# Mutations in a nanobody directed at muconolactone D-isomerase

The nanobody covers a surface of muconolactone D-isomerase, from an unclassified Rhodanobacter, where helical segments lie beside a proline-rich aromatic loop that leads into a strand. All structures and binding effects described here are inferred by computation, and none has been observed experimentally.

Target sequence: MNFLLNIIVRMQDVDASTKCALMKQEHIAAREHIANGQLRHIWRTPAQSGNWSIWDVDSTTELHEIVSGLPLYPWMTVTVHPLAAHPLMPHVKEAGLSGSDT

Starting nanobody: QVQLVESGGGSVQAGGSLRLSCVASGDISNLHILGWFRQAPGKEREGVAALFLKSKMTYYADSVKGRFTVSLDNAKNTVYLQMNSLKPEDTALYYCAAVVVKPSGGQIKATYVYWGQGTQVTVSA

A model of the two together, with the target as the first chain:
Amino acid sequence: MNFLLNIIVRMQDVDASTKCALMKQEHIAAREHIANGQLRHIWRTPAQSGNWSIWDVDSTTELHEIVSGLPLYPWMTVTVHPLAAHPLMPHVKEAGLSGSDT
Amino acid sequence: QVQLVESGGGSVQAGGSLRLSCVASGDISNLHILGWFRQAPGKEREGVAALFLKSKMTYYADSVKGRFTVSLDNAKNTVYLQMNSLKPEDTALYYCAAVVVKPSGGQIKATYVYWGQGTQVTVSA
Repeated sequence: MNFLLNIIVRMQDVDASTKCALMKQEHIAAREHIANGQLRHIWRTPAQSGNWSIWDVDSTTELHEIVSGLPLYPWMTVTVHPLAAHPLMPHVKEAGLSGSDT
Repeated sequence: QVQLVESGGGSVQAGGSLRLSCVASGDISNLHILGWFRQAPGKEREGVAALFLKSKMTYYADSVKGRFTVSLDNAKNTVYLQMNSLKPEDTALYYCAAVVVKPSGGQIKATYVYWGQGTQVTVSA
């Protein structure tokens, strides 16, 4: 199932060394999800602390467990957009979109 | 509404070991991060080690890697910091900290940070 996420990060009153440590741990977690095929795309939001990403996971529950377990989750605002297969993209994996209601 | 109580501090000679404990009580069902910080006189507080409870990842500051180990006893709601090969520069007040994430007041999530009172560690040359 494919999900488009917007993540905004606000770490007010967190010192620079702690932010650096948290970002390091976040990148380690994200690299693992990239390697296993769950985090398919990630882009920096221009001029903003955060990103847009596409996740391919088996369910909404799995997406919630992954995202809520990320090191930066306490400082994240997350918006989730479920995505369905489109007829113009016939080579897309269908299993990632099976939980979408249209 | 999380209380954190540190113990296990004391004086030790360089090369020695200490084990710090932090007992968490209260509304602890939504813990996200349990961590250890330290502050030496005239220095800023620094993060030492942390457990990311959901991802099961650990963090260590470069200055303590290979010497310190953080662990959790879920049955006792206690986080430990095992400190080996202690150096005089490890002398500091050590704090336990907790980050809690839960729904609050109609919000999907709210984040709370709690601190213990600290325990003194003194390492003599």

Numbering is sequential along each chain and follows no antibody scheme. The binder's CDR2 lies against the target's helices, around Gln25 and Gly69, while CDR1 and CDR3 meet the loop from Leu70 to Trp75. Each mutant is made from, and compared with, the incumbent, the best design so far. Mutated positions always belong to the binder.

## p.Ser55Gly + p.Tyr59Val

When these mutations are applied, contact with the target is predicted to weaken greatly. In the incumbent, Ser55 grazes the target's Gly69, and Tyr59 rests against its Ala21 and Gln25. Valine may be too short to replace the ring, and glycine may loosen CDR2, but the mutant cannot be placed reliably enough to tell.

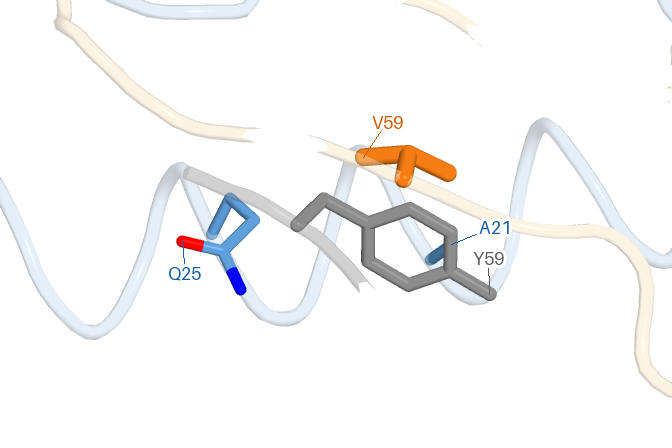
The p.Tyr59Val site beside target Ala21 and Gln25, with the old side chain gray, the new one orange and target residues blue. In every panel, a dashed line is a polar contact in that particular model; the text counts only contacts that most of the models share.

## p.Lys109Val + p.Thr111Trp

Against the incumbent, this pair likely loses on binding by a wide margin. Lys109 hydrogen-bonds to the target backbone at Tyr73, Pro74 and Met76, and Thr111 does so at Pro74. Valine has no polar side-chain group and tryptophan may crowd the loop, though the mutant's position is too uncertain to confirm either explanation.

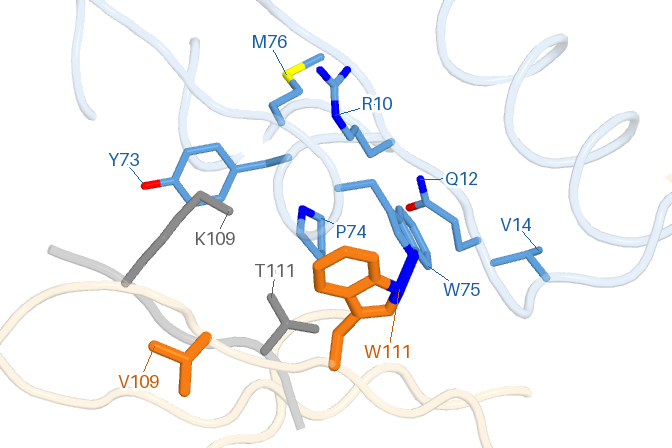
The p.Lys109Val + p.Thr111Trp sites, with target residues including Tyr73, Pro74, Trp75 and Met76.

## p.Ser55Tyr + p.Tyr59Gln + p.Thr111Ile

Modeling suggests that the binder loses much of its affinity upon these mutations. No dependable complex emerges. A large ring replaces the serine near the target's Gly69, the ring against Ala21 is removed, and the hydroxyl near Pro74 disappears, so any of the three could be responsible.

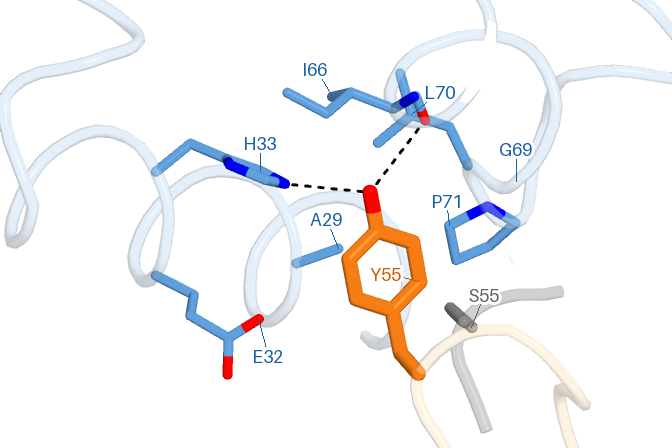
The p.Ser55Tyr site, with target residues including Ile66, Gly69, Leu70 and Pro71.

## p.His32Phe + p.Met57Trp + p.Lys109Leu

Under these mutations, predicted affinity goes down. Phe32 keeps the histidine's contacts with the target's Gly69, Tyr73 and Pro74 but gives up its hydrogen bond to the Leu70 backbone. Trp57 stays on Ala29 while exchanging Gln25 and Ile28 for Leu70 and Pro71. Leu109 still touches Tyr73 but makes none of the lysine's hydrogen bonds. Lost polar anchoring is a plausible cause, and a new contact between binder Lys54 and target Ser68 does not compensate.

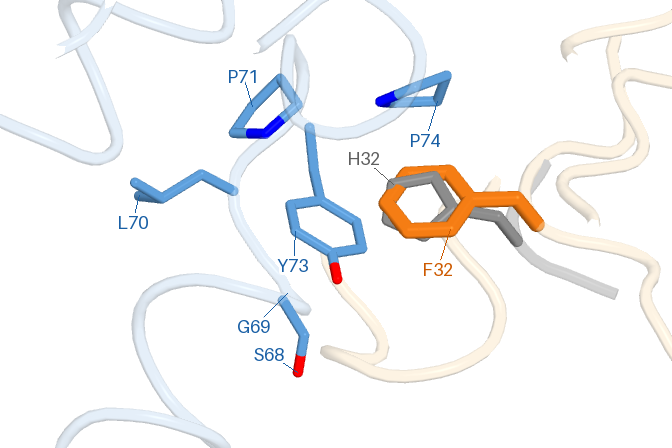
The p.His32Phe site, with target residues including Gly69, Leu70, Tyr73 and Pro74.

## p.His32Phe + p.Thr111Pro

With this pair applied, modeled contact with the target strengthens, and the mutant becomes the incumbent. Phe32 adds the target's Pro71 to its contacts, as does binder Met57, and Pro111 lies against both Pro74 and Trp75. The original residues' hydrogen bonds are lost, and binder Val101 and Lys109 withdraw from Tyr73. Nonpolar rings probably suit this proline-rich, aromatic loop well enough to cover the cost. Since Phe32 also appears in the preceding mutant, its value on its own is unresolved.

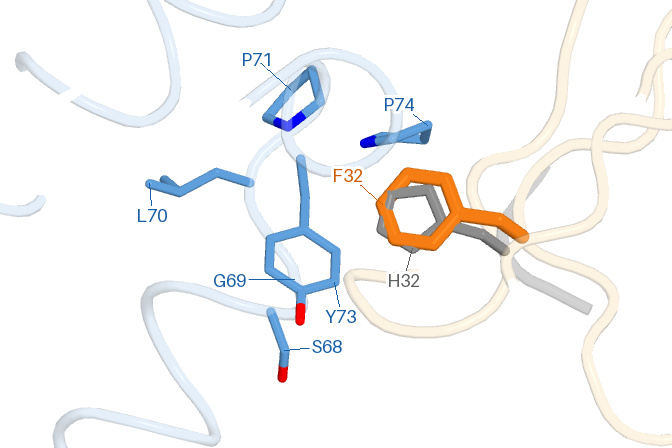
The p.His32Phe site, with target residues including Gly69, Pro71, Tyr73 and Pro74.

## p.Lys54Arg + p.Val99Ile

This mutant likely loses to the incumbent on binding. In the incumbent, Lys54 now forms a salt bridge with the target's Glu65, hydrogen-bonds to Ser68 and touches Gly69. Arginine keeps the charge but engages only Ser68. Ile99 meets Pro74 and Trp75 just as valine does, so the contacts point toward position 54, although the mutations are not tested apart.

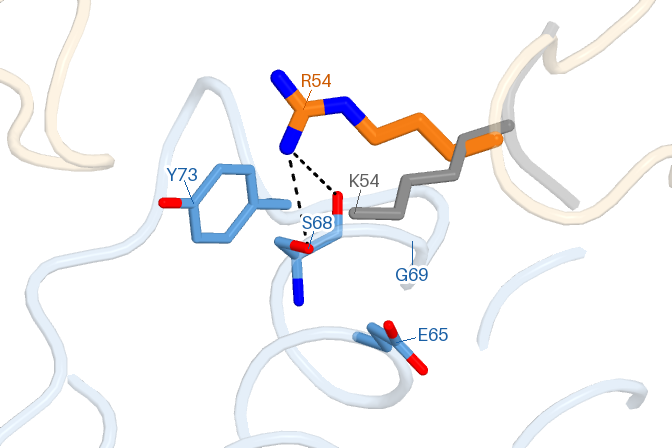
The p.Lys54Arg site with target Glu65, Ser68, Gly69 and Tyr73.

## p.Phe52Leu + p.Ser55Asn + p.Tyr59Phe

Modeling indicates a large loss of affinity upon these mutations, and the incumbent stays. Phe52 lies across the target's Leu22, Gln25 and Pro71, a patch that leucine may fill poorly. Position 55 also grows, and position 59 keeps its ring without the hydroxyl. With no trustworthy placement for the mutant, their effects cannot be separated.

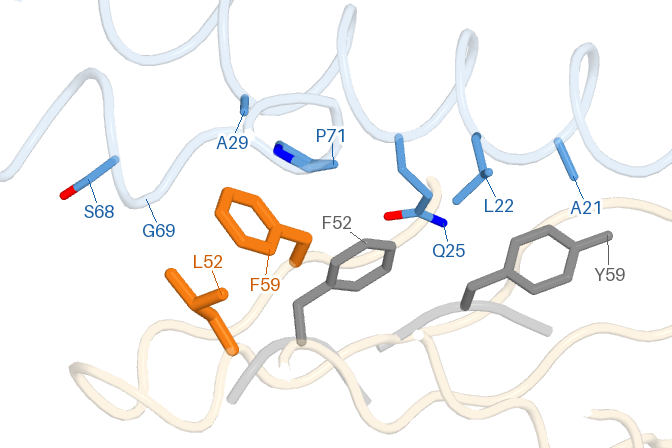
The p.Phe52Leu and p.Tyr59Phe sites, with target residues including Ala21, Leu22, Gln25 and Pro71.

## p.Val101Ala + p.Ile108Leu

Under this pair, computed affinity holds roughly steady, and neither mutation is kept. Ala101 lacks the valine's contact with the target's Pro74. Position 108 moves from Tyr73 to Arg10 and Thr77, forming a hydrogen bond between its backbone and Thr77. The gain may offset the loss, or both may matter little.

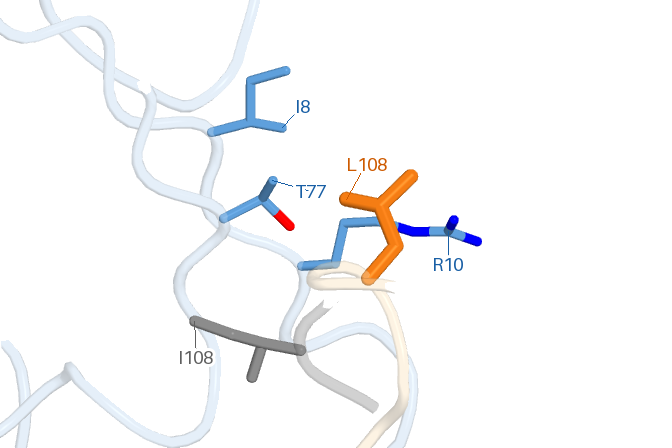
The p.Ile108Leu site with target Ile8, Arg10 and Thr77, the old binder superposed on the new pose.

## p.Phe52Leu + p.Ser55Gln + p.Pro111Leu

When these mutations are applied, predicted contact weakens sharply. They remove the rings that meet the target's Pro71 and Trp75 and lengthen the side chain near Gly69. Both CDR2 and CDR3 may be disturbed, but the modeled arrangement is too doubtful to interpret.

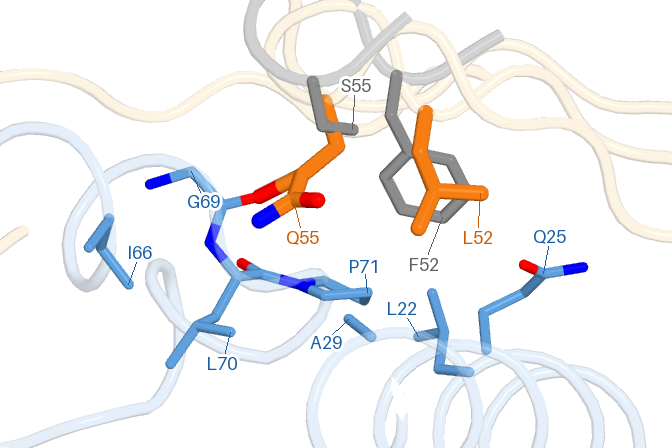
The p.Phe52Leu and p.Ser55Gln sites, with target residues including Leu22, Gln25, Gly69 and Pro71.

## p.Ser55His + p.Pro111Leu

Compared with the incumbent, this pair likely loses heavily on binding. The mutant finds no reliable position even with Phe52 intact. Histidine may fit poorly near the target's Gly69, and leucine lacks the backbone constraint that proline provides beside Pro74 and Trp75.

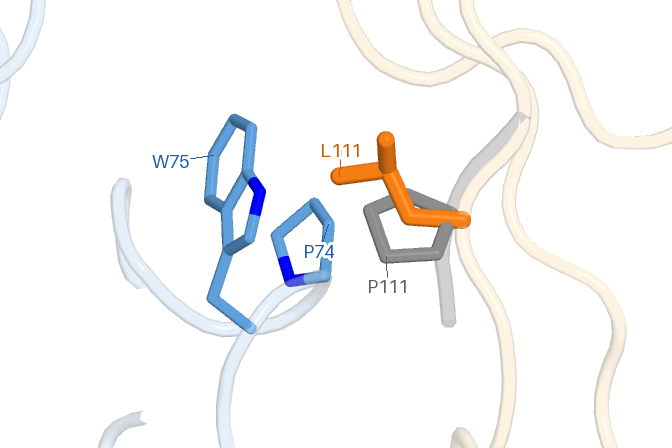
The p.Pro111Leu site with target Pro74 and Trp75, the mutant superposed on the earlier design's pose.

## p.Phe52Gln + p.Met57Asn + p.Pro111Met

Modeling again suggests a steep loss of affinity. Polar amides replace the side chains covering the target's Leu22, Ile28, Ala29 and Pro71, while flexible methionine replaces proline. Poorer coverage of this nonpolar surface is a reasonable inference, but there is no credible complex against which to check it.

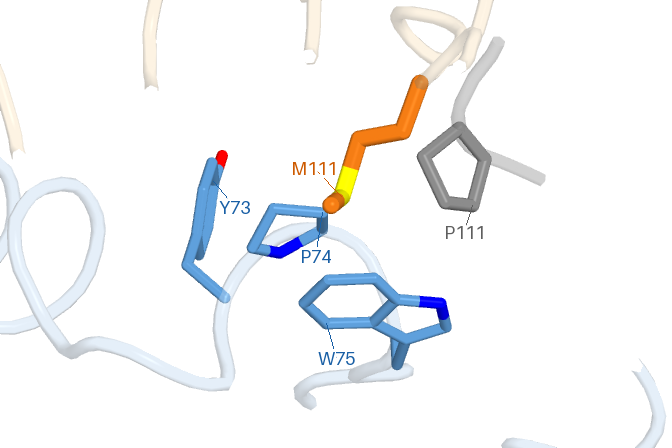
The p.Pro111Met site with target Tyr73, Pro74 and Trp75, the mutant superposed on the earlier design's pose.

## p.Phe52Tyr + p.Ser55Gln

Under these mutations, expected affinity falls far, and the binding mode becomes uncertain. Tyrosine adds only a hydroxyl to the ring lying against the target's Leu22, Gln25 and Pro71. Either that group is unwelcome or glutamine is unsuitable at position 55, where every replacement so far accompanies a large predicted loss.

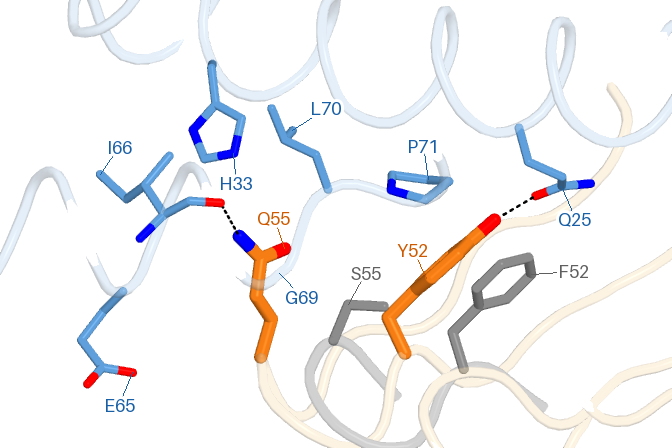
The p.Phe52Tyr + p.Ser55Gln sites, with target residues including Gln25, Gly69 and Pro71.

## p.Lys109Asn + p.Ala110Ser

With this pair applied, contact with the target should strengthen according to the model, and both mutations are carried forward. The incumbent's Lys109 only brushes the target's Pro74. Asn109 fits against Tyr73 and Pro74, hydrogen-bonds to the backbone of Tyr73 and Met76, and pairs its own backbone with that of Met76. A short amide seems well matched to these exposed peptide groups. Ser110 gains a faint contact with Pro74, where alanine has no steady one, and binder Phe37 leaves target Thr18. The contacts implicate asparagine, without isolating it.

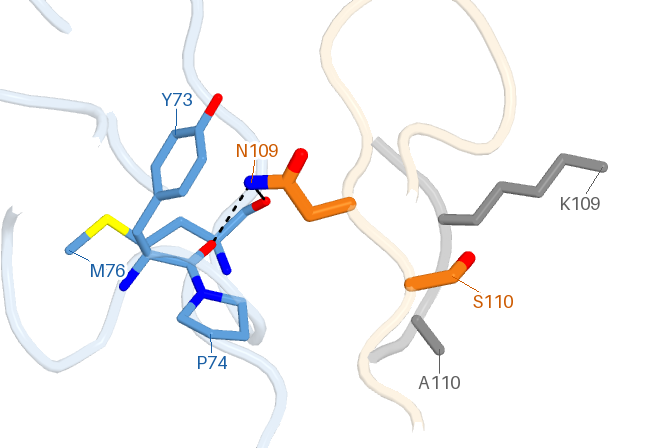
The p.Lys109Asn + p.Ala110Ser sites with target Tyr73, Pro74 and Met76.

## p.Phe52Ala + p.Met57Leu + p.Ser110Asp

Against the incumbent, this mutant likely loses on binding by a large margin. The binder shifts, leaving Ala52 at the target's Gly69, Leu57 at Ile66 and Asp110 without a stable partner. Contacts form elsewhere, but binder Ile33 leaves Trp75, Tyr59 leaves Ala21, and the Thr58 backbone loses its hydrogen bond to Gln25. This suggests that the original side chains at 52 and 57 help to hold CDR2 in register.

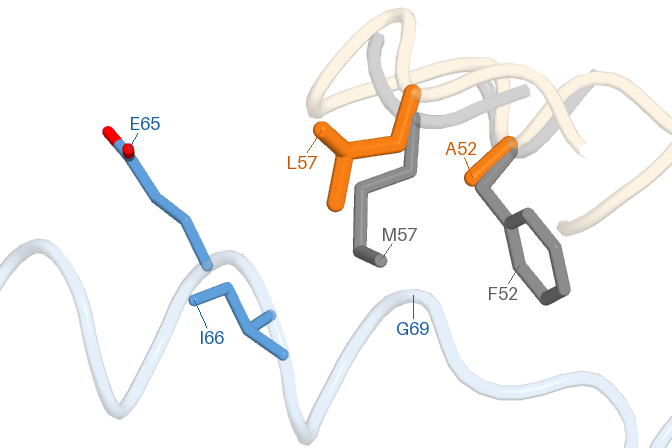
The p.Phe52Ala and p.Met57Leu sites with target Glu65, Ile66 and Gly69, the old binder superposed on the new pose.

## p.Lys56Gly + p.Gln107Gly + p.Ile108Thr

Modeling suggests that the binder gains affinity upon these mutations, and the mutant becomes the incumbent. Thr108 keeps the isoleucine's contact with the target's Thr77 and adds a hydrogen bond, as suits a hydroxyl-bearing partner. Gly107 loses the glutamine's packing against Val78 but retains the backbone pairing with it. Position 56 has no steady contact before or after, so contacts cannot explain any contribution it makes.

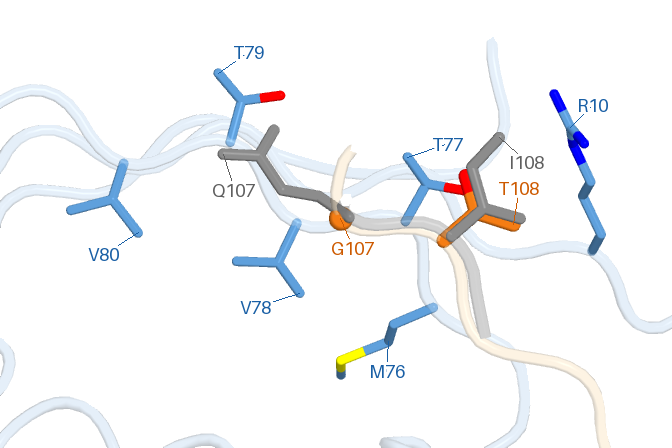
The p.Gln107Gly and p.Ile108Thr sites, with target residues including Met76, Thr77 and Val78.

## p.Val101Phe + p.Gly106Ser

Under this pair, predicted affinity declines, and the incumbent stands. Phe101 reaches the same target residues as valine, Tyr73 and Pro74. Ser106 loses the glycine's light contact with Thr77 and Val78, and binder Thr108 no longer sits snugly against Thr77. Either mutation may nudge CDR3 away from the strand.

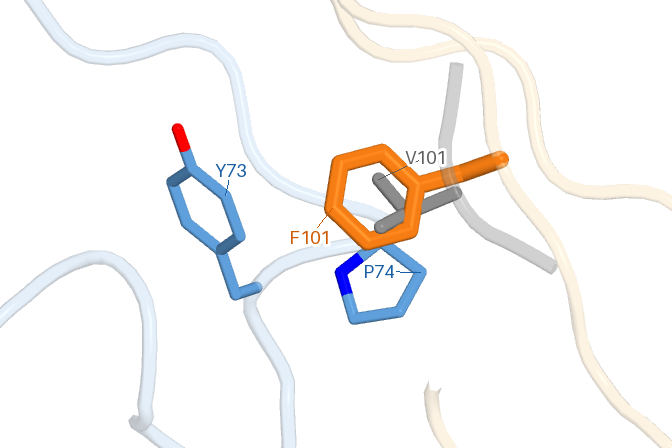
The p.Val101Phe site with target Tyr73 and Pro74.

## The resulting design and the target's preferences

The best design carries p.His32Phe + p.Lys56Gly + p.Gln107Gly + p.Ile108Thr + p.Lys109Asn + p.Ala110Ser + p.Thr111Pro. Its interface is modeled with confidence, and it is predicted to bind far better than the starting nanobody.

Final sequence: QVQLVESGGGSVQAGGSLRLSCVASGDISNLFILGWFRQAPGKEREGVAALFLKSGMTYYADSVKGRFTVSLDNAKNTVYLQMNSLKPEDTALYYCAAVVVKPSGGGTNSPYVYWGQGTQVTVSA

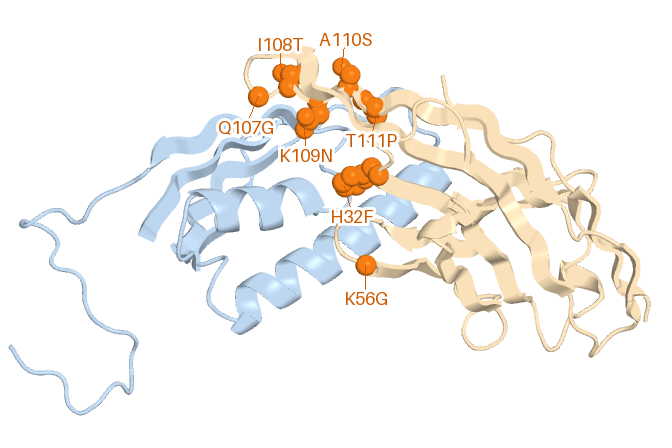
The whole final complex, with the target pale blue, the binder pale orange and the side chains that differ from the start as orange spheres.

Over the target's loop, the predictions favor nonpolar binder residues: phenylalanine at 32, proline at 111, and the original Ile33, Val99 and Val101. Along the adjoining strand, they favor small residues and hydrogen bonding, with Asn109 at the target's Tyr73 and Met76, Thr108 at Thr77, and the backbone of Gly107 at Val78. On the helices, they favor keeping the binder's Phe52, Met57 and Tyr59 for packing, Lys54 near the target's Glu65 and Ser68, and serine at 55.

The predictions disfavor replacing those CDR2 residues, putting an aliphatic side chain at 109 or a bulky one at 111, and enlarging positions 101 and 106 together. Because every mutant combines mutations, these preferences are firmer for the combinations than for any single position.